Student: The target is the pyocin activator protein PrtN from an unclassified Bradyrhizobium: MLTGDCMTMLDLRQHYSSGGKPASRSFIYALEAQGELPPSVLLGGKRVWSRHAVLERDAARFRKAEERAVSSGKAA

The starting binder is a nanobody: QVQLVESGGGLVQAEGSLRLSCLVSGDIPSVYLMGWYRQAPGKQREFVARITDLDDTKYADSVRGRFTISKDNSKKTLYLQMGSLQPEDTAVYYCRLVPLSDYWGQGTQVTVSS

Predicted structure:
């Protein structure tokens, strides 16, 4: 599980910051509830996320957005 | 909260060049995709190019090698450098920003005459 860096809640809040402000914890939990984050794991009692998996989920979300824009041109 | 304004469109002769700009106002997220899409009259909107916050780029096959997407973070501006323009590139070009919800600009007209 440690083949890449792990991210804590603080790291995720910084990762999804906007206008230089960290995202709220509520925002991060909403992403998780929407399936936009990988599953967390407990590491020494602390909840962490794989950085690689987080970046892969960002990329997947972007690919779906690209597909939607083409499909909204009446392919669906 | 975020607004996108395209500019730089216009009339140009075939084989000519144009640079489109998209000014982003408001708070830009740290993780994003920005892109250009186009729609010709009577046709479906199609993908042109996109770039992410990590500078990863992707192009439609129809524009690869002729168009270059770029951004200037300090100016909060997305660019599309269009070269070797052909009449089939005639369309309204739209800027898009994708954090969790989509933002679109109003579009800028590009017309390529023979």

How does it sit on the target?

Tutor: It has no reliable predicted placement. Every structure and outcome here is computed, not measured in an experiment. Residues are numbered sequentially along each chain, not by an antibody scheme.

Student: Say whether P29N with R96Y raises predicted binding.

Tutor: It doesn't; it lowers it. The binder trades a rigid proline in its CDR1 loop for an amide, and a positive charge in CDR3 for an aromatic ring. Neither version docks convincingly, so contacts cannot explain the drop.

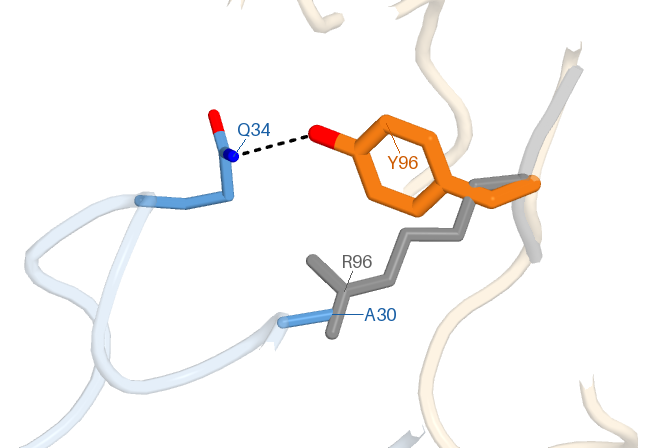
R96Y near target Ala30 and Gln34, with the old binder overlaid on the new pose, the old side chain gray, the new orange and target residues blue. Each close-up shows one of several predicted models, with close polar atoms joined by dashes; some don't hold up in repeat predictions, and the text doesn't count them.

Student: If we make R50K and R96Y, do we lose affinity?

Tutor: Yes, predicted affinity falls. Lysine preserves the positive charge in CDR2 while tyrosine removes one in CDR3. Placement stays uncertain, and the start remains the running best.

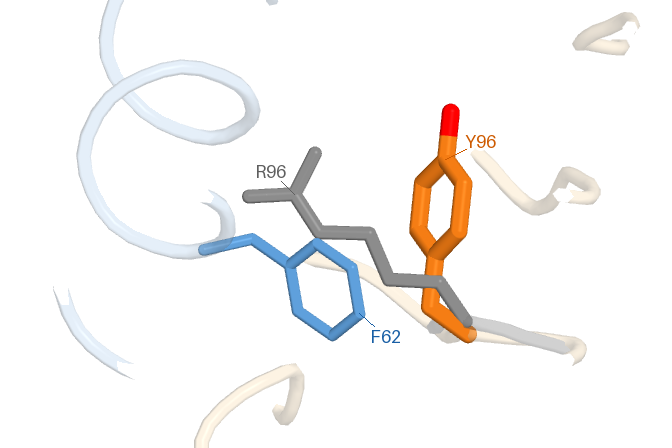
R96Y near target Phe62, with the old binder overlaid on the new pose.

Student: Does binding get worse or better with I28T and P29N?

Tutor: Worse, the prediction says. Both replacements make CDR1 more polar, but there is no dependable interface to interpret.

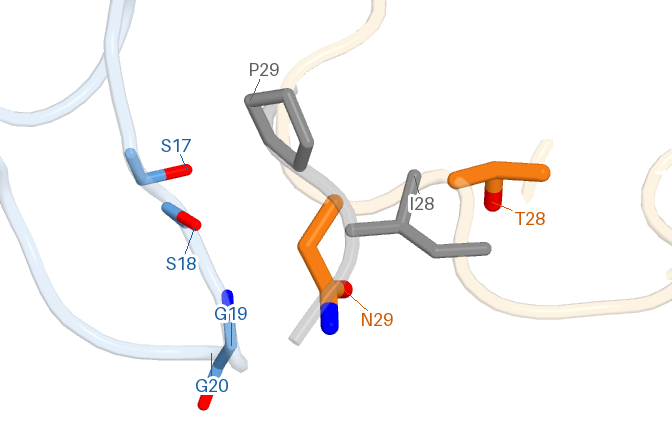
I28T and P29N near target Ser17, Ser18, Gly19 and Gly20.

Student: Do S30D, D53E and D102R make the association less stable?

Tutor: Yes, the modelled association weakens. CDR1 gains an acid, CDR2 gets a longer one and a CDR3 charge reverses, without the binder finding a definite site.

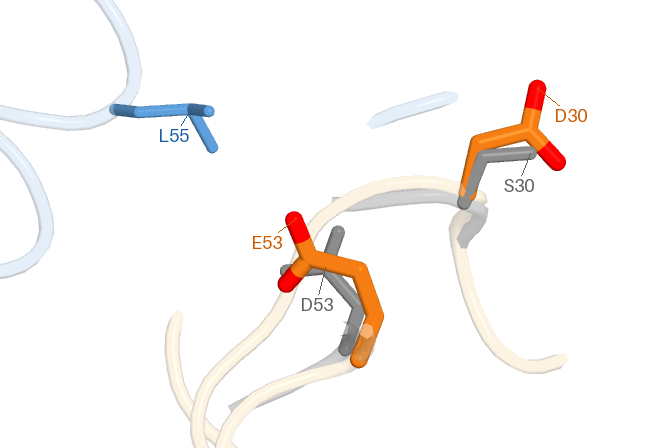
S30D and D53E with target Leu55, the old binder overlaid on the new pose.

Student: Say whether P29A with R50T raises predicted binding.

Tutor: It doesn't; binding is expected to drop. Alanine relaxes the proline's backbone constraint and threonine removes a charge, but the pose remains unresolved.

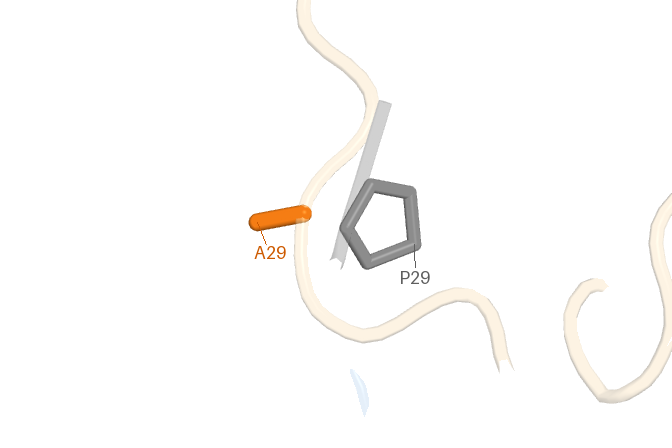
P29A, with the old binder overlaid on the new pose and no target residue close enough to draw.

Student: If we make P29N alone, do we lose affinity?

Tutor: Yes, computed affinity falls. Asparagine by itself is unfavorable in the starting background, though no trustworthy contacts show why.

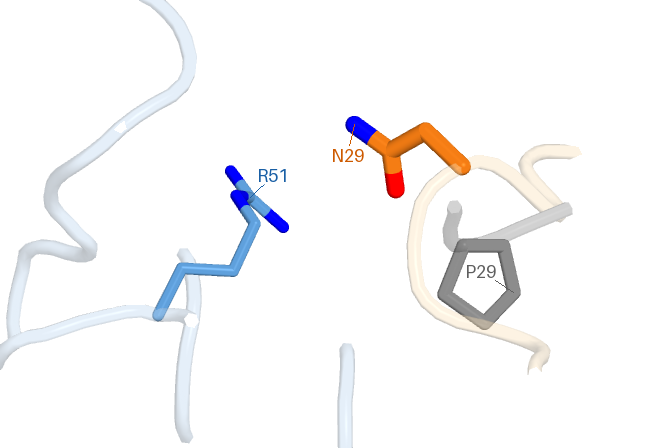
P29N near target Arg51, with the old binder overlaid on the new pose.

Student: Is binding worse or better with L33T and D102N?

Tutor: Worse, by prediction. A hydrophobic CDR1 side chain becomes small and polar, and CDR3 loses an acid. Where this mutant sits is unclear.

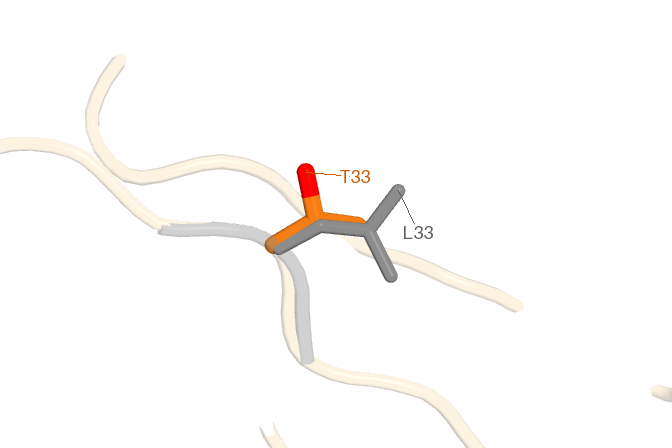
L33T, with the old binder overlaid on the new pose and no target residue within drawing range.

Student: Does L33V make the association less stable?

Tutor: Yes, it is predicted to be less stable. Valine is hydrophobic but shorter than leucine, so reach may matter, although no firm pose supports that inference.

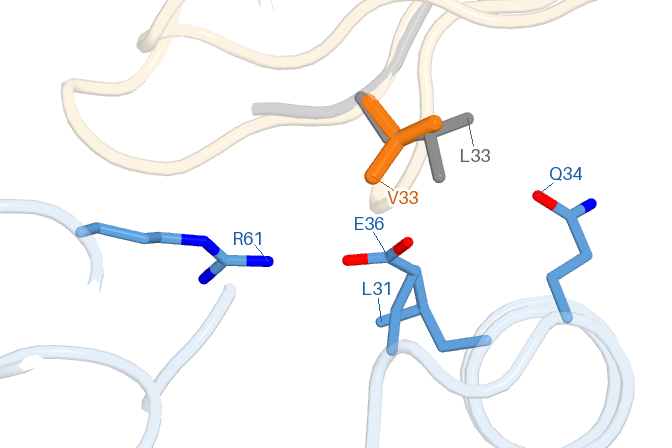
L33V near target Leu31, Gln34, Glu36 and Arg61, with the old binder overlaid on the new pose.

Student: Say whether D27L with Y32K raises predicted binding.

Tutor: It doesn't; it lowers it. CDR1 loses an acid and an aromatic ring and becomes more positive, still without a credible placement. The start remains the running best.

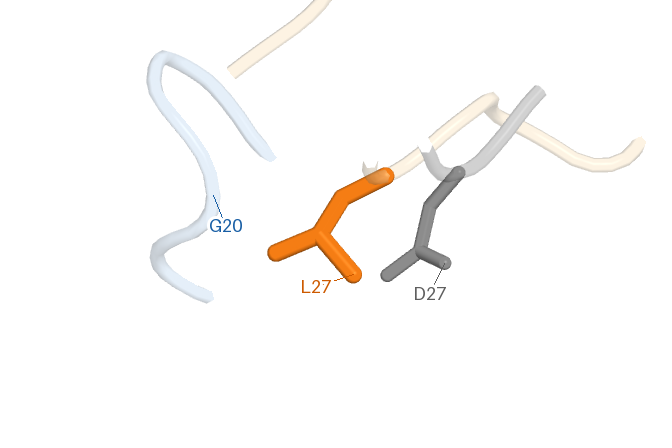
D27L near target Gly20, with the old binder overlaid on the new pose.

Student: If we make R50K and D53Y, do we lose affinity?

Tutor: No, we gain predicted affinity, and a defined pose emerges. In the binder's CDR2, Lys50 grazes target Glu66, while Tyr53 brushes target His15, Leu55 and Asp58. Removing an acid near Asp58 may relieve repulsion, but these contacts are light and neither replacement is tested alone. Both carry forward in the new running best.

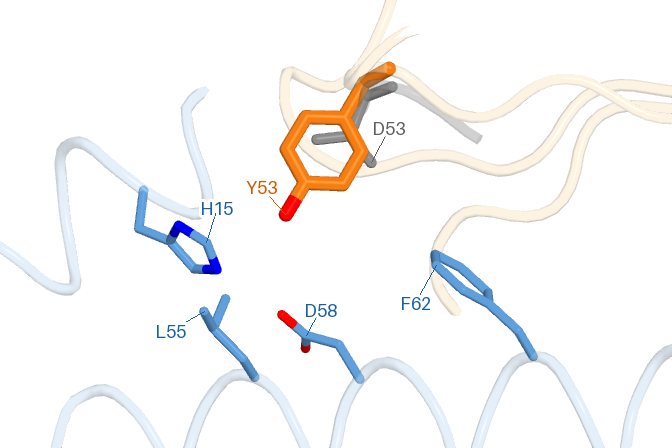
D53Y near target His15, Leu55, Asp58 and Phe62.

Student: Does binding get worse or better when we add L100M?

Tutor: Better, as modelled. In CDR3, Leu100 rests against target Phe27, Leu31 and Arg61. Met100 keeps the latter two, and the backbone of binder Pro99 gains a hydrogen bond to Arg61. Flexible methionine may let the loop settle more comfortably. This mutant becomes the running best.

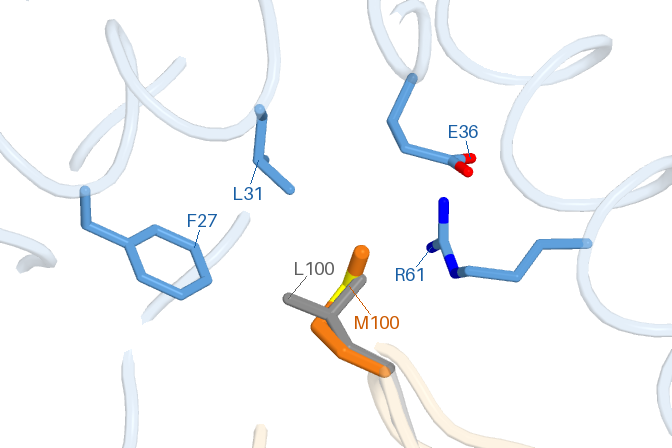
L100M among target Phe27, Leu31, Glu36 and Arg61.

Student: Does P29E make the association less stable?

Tutor: Yes, far less stable in the prediction. Binder Pro29 only skims target Ser17 and Ser18, yet with glutamate the reliable pose disappears. Such faint contacts hardly explain that; perhaps a charge is poorly accommodated beside this target loop.

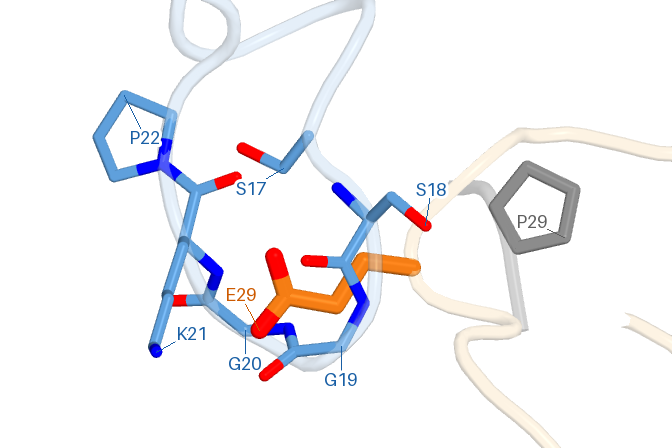
P29E overlaid on the earlier design's pose, beside target Ser17 through Pro22.

Student: Say whether S30H with K50E raises predicted binding.

Tutor: It doesn't; it lowers it sharply, and placement becomes uncertain. In the running best, binder Ser30 nestles against target Ser17 and hydrogen-bonds to its backbone, while binder Lys50 forms a salt bridge with target Glu66. Histidine may crowd the loop, and glutamate would face a like charge. Either could be responsible, and neither is kept.

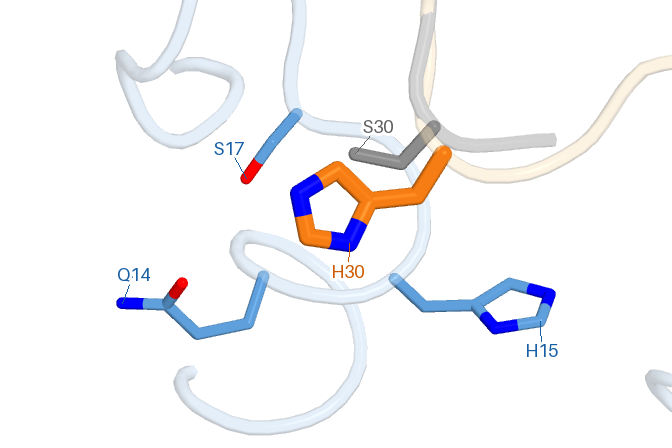
S30H near target Gln14, His15 and Ser17.

Student: If we make P29N, R96Y and P99D, do we lose affinity?

Tutor: No, predicted affinity rises greatly. Where binder Pro29 skims the target loop, Asn29 lies against target Tyr16 and hydrogen-bonds to its backbone. Binder Tyr96 keeps arginine's packing and hydrogen bond at target Ala65, adds contact with Ala69, and removes a positive charge close to target Arg68. Binder Asp99 retains proline's backbone bond to target Arg61.

Elsewhere, binder Gln39 gains a hydrogen bond to the backbone of target Gly73, and binder Val98 meets target Phe62. Binder Asp27, Ile28 and Leu33 lose contacts with target Ser18, Gly19 and Glu66, respectively.

All three replacements enter the running best, and their effects cannot be separated here. P29N with R96Y hurts the starting design, so their value probably depends on the surrounding sequence and pose.

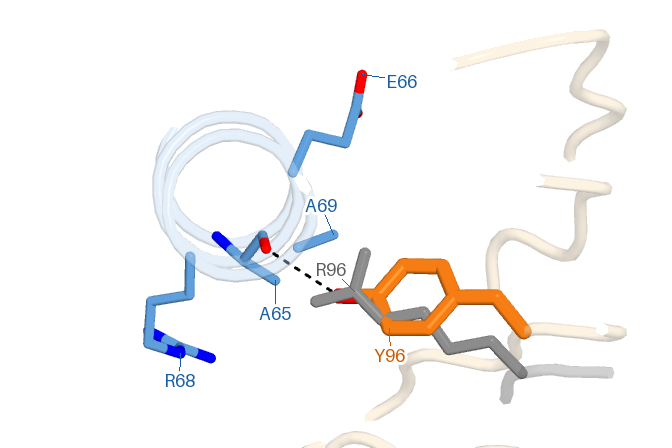
R96Y beside target Ala65, Glu66, Arg68 and Ala69.

Student: Is binding worse or better with V31E and V98A?

Tutor: Much worse, by prediction, with no dependable pose left. Binder Val31 fits against target His15, Tyr16 and Asp58, and binder Val98 against target Phe62 and Ala65. Glutamate may repel Asp58 and alanine may leave a gap, but the two effects are not isolated. Both valines stay.

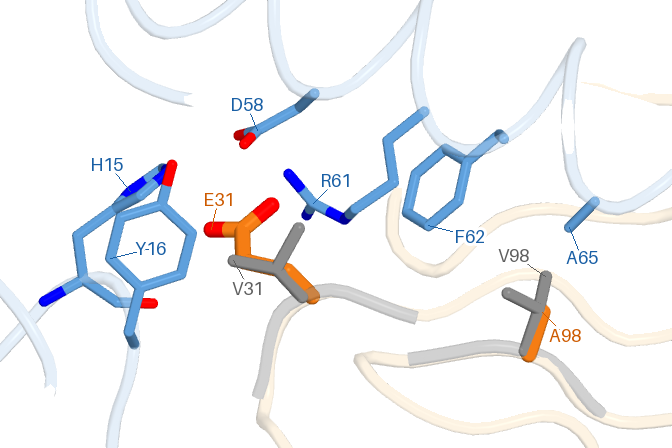
V31E and V98A with target His15, Tyr16, Asp58, Arg61, Phe62 and Ala65.

Student: Does Y96L make the association less stable?

Tutor: No, computed stability is about the same. Binder Leu96 gives up tyrosine's hydrogen bond and packing at target Ala65 and only just reaches Ala69. Those contacts therefore seem dispensable; being uncharged near target Arg68 may matter more. The running best keeps Tyr96.

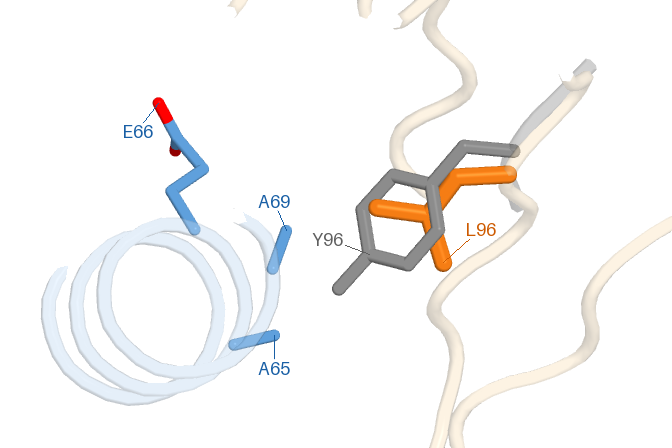
Y96L beside target Ala65, Glu66 and Ala69.

Student: Which design is best overall?

Tutor: The one carrying P29N, R50K, D53Y, R96Y, P99D and L100M. Its modelled interface is confident, and it is predicted to bind far better than the start.

Its sequence is: QVQLVESGGGLVQAEGSLRLSCLVSGDINSVYLMGWYRQAPGKQREFVAKITYLDDTKYADSVRGRFTISKDNSKKTLYLQMGSLQPEDTAVYYCYLVDMSDYWGQGTQVTVSS

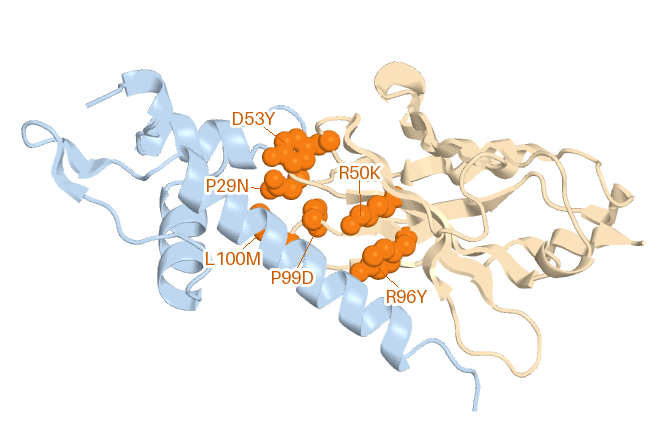
The final complex, with the target pale blue, the binder pale orange and side chains differing from the start as orange spheres.

Student: What does this target want from a binder?

Tutor: The predictions favor compact polar residues in CDR1, with Asn29 and Ser30 bonding to the backbone of target Tyr16 and Ser17. They favor hydrophobic side chains against the target's helices: binder Val31 at His15 and Tyr16, binder Leu33 and Val98 at Phe62, and binder Met100 at Tyr16, Phe27, Leu31 and Arg61. Complementary charges accompany these, with binder Lys50 pairing with target Glu66 and binder Asp102 with target Arg68.

The framework also takes part: its Tyr37 and Trp104 cover target Ala69, while its Gln39 and Arg45 bond to the target backbone. Binder position 99 bonds through its own backbone, and position 96 accepts tyrosine or leucine.

The predictions argue against glutamate at binder position 29. Less certainly, because the evidence comes from paired replacements, they also disfavor acids at 31 and 50, a bulky residue at 30 and a smaller one at 98.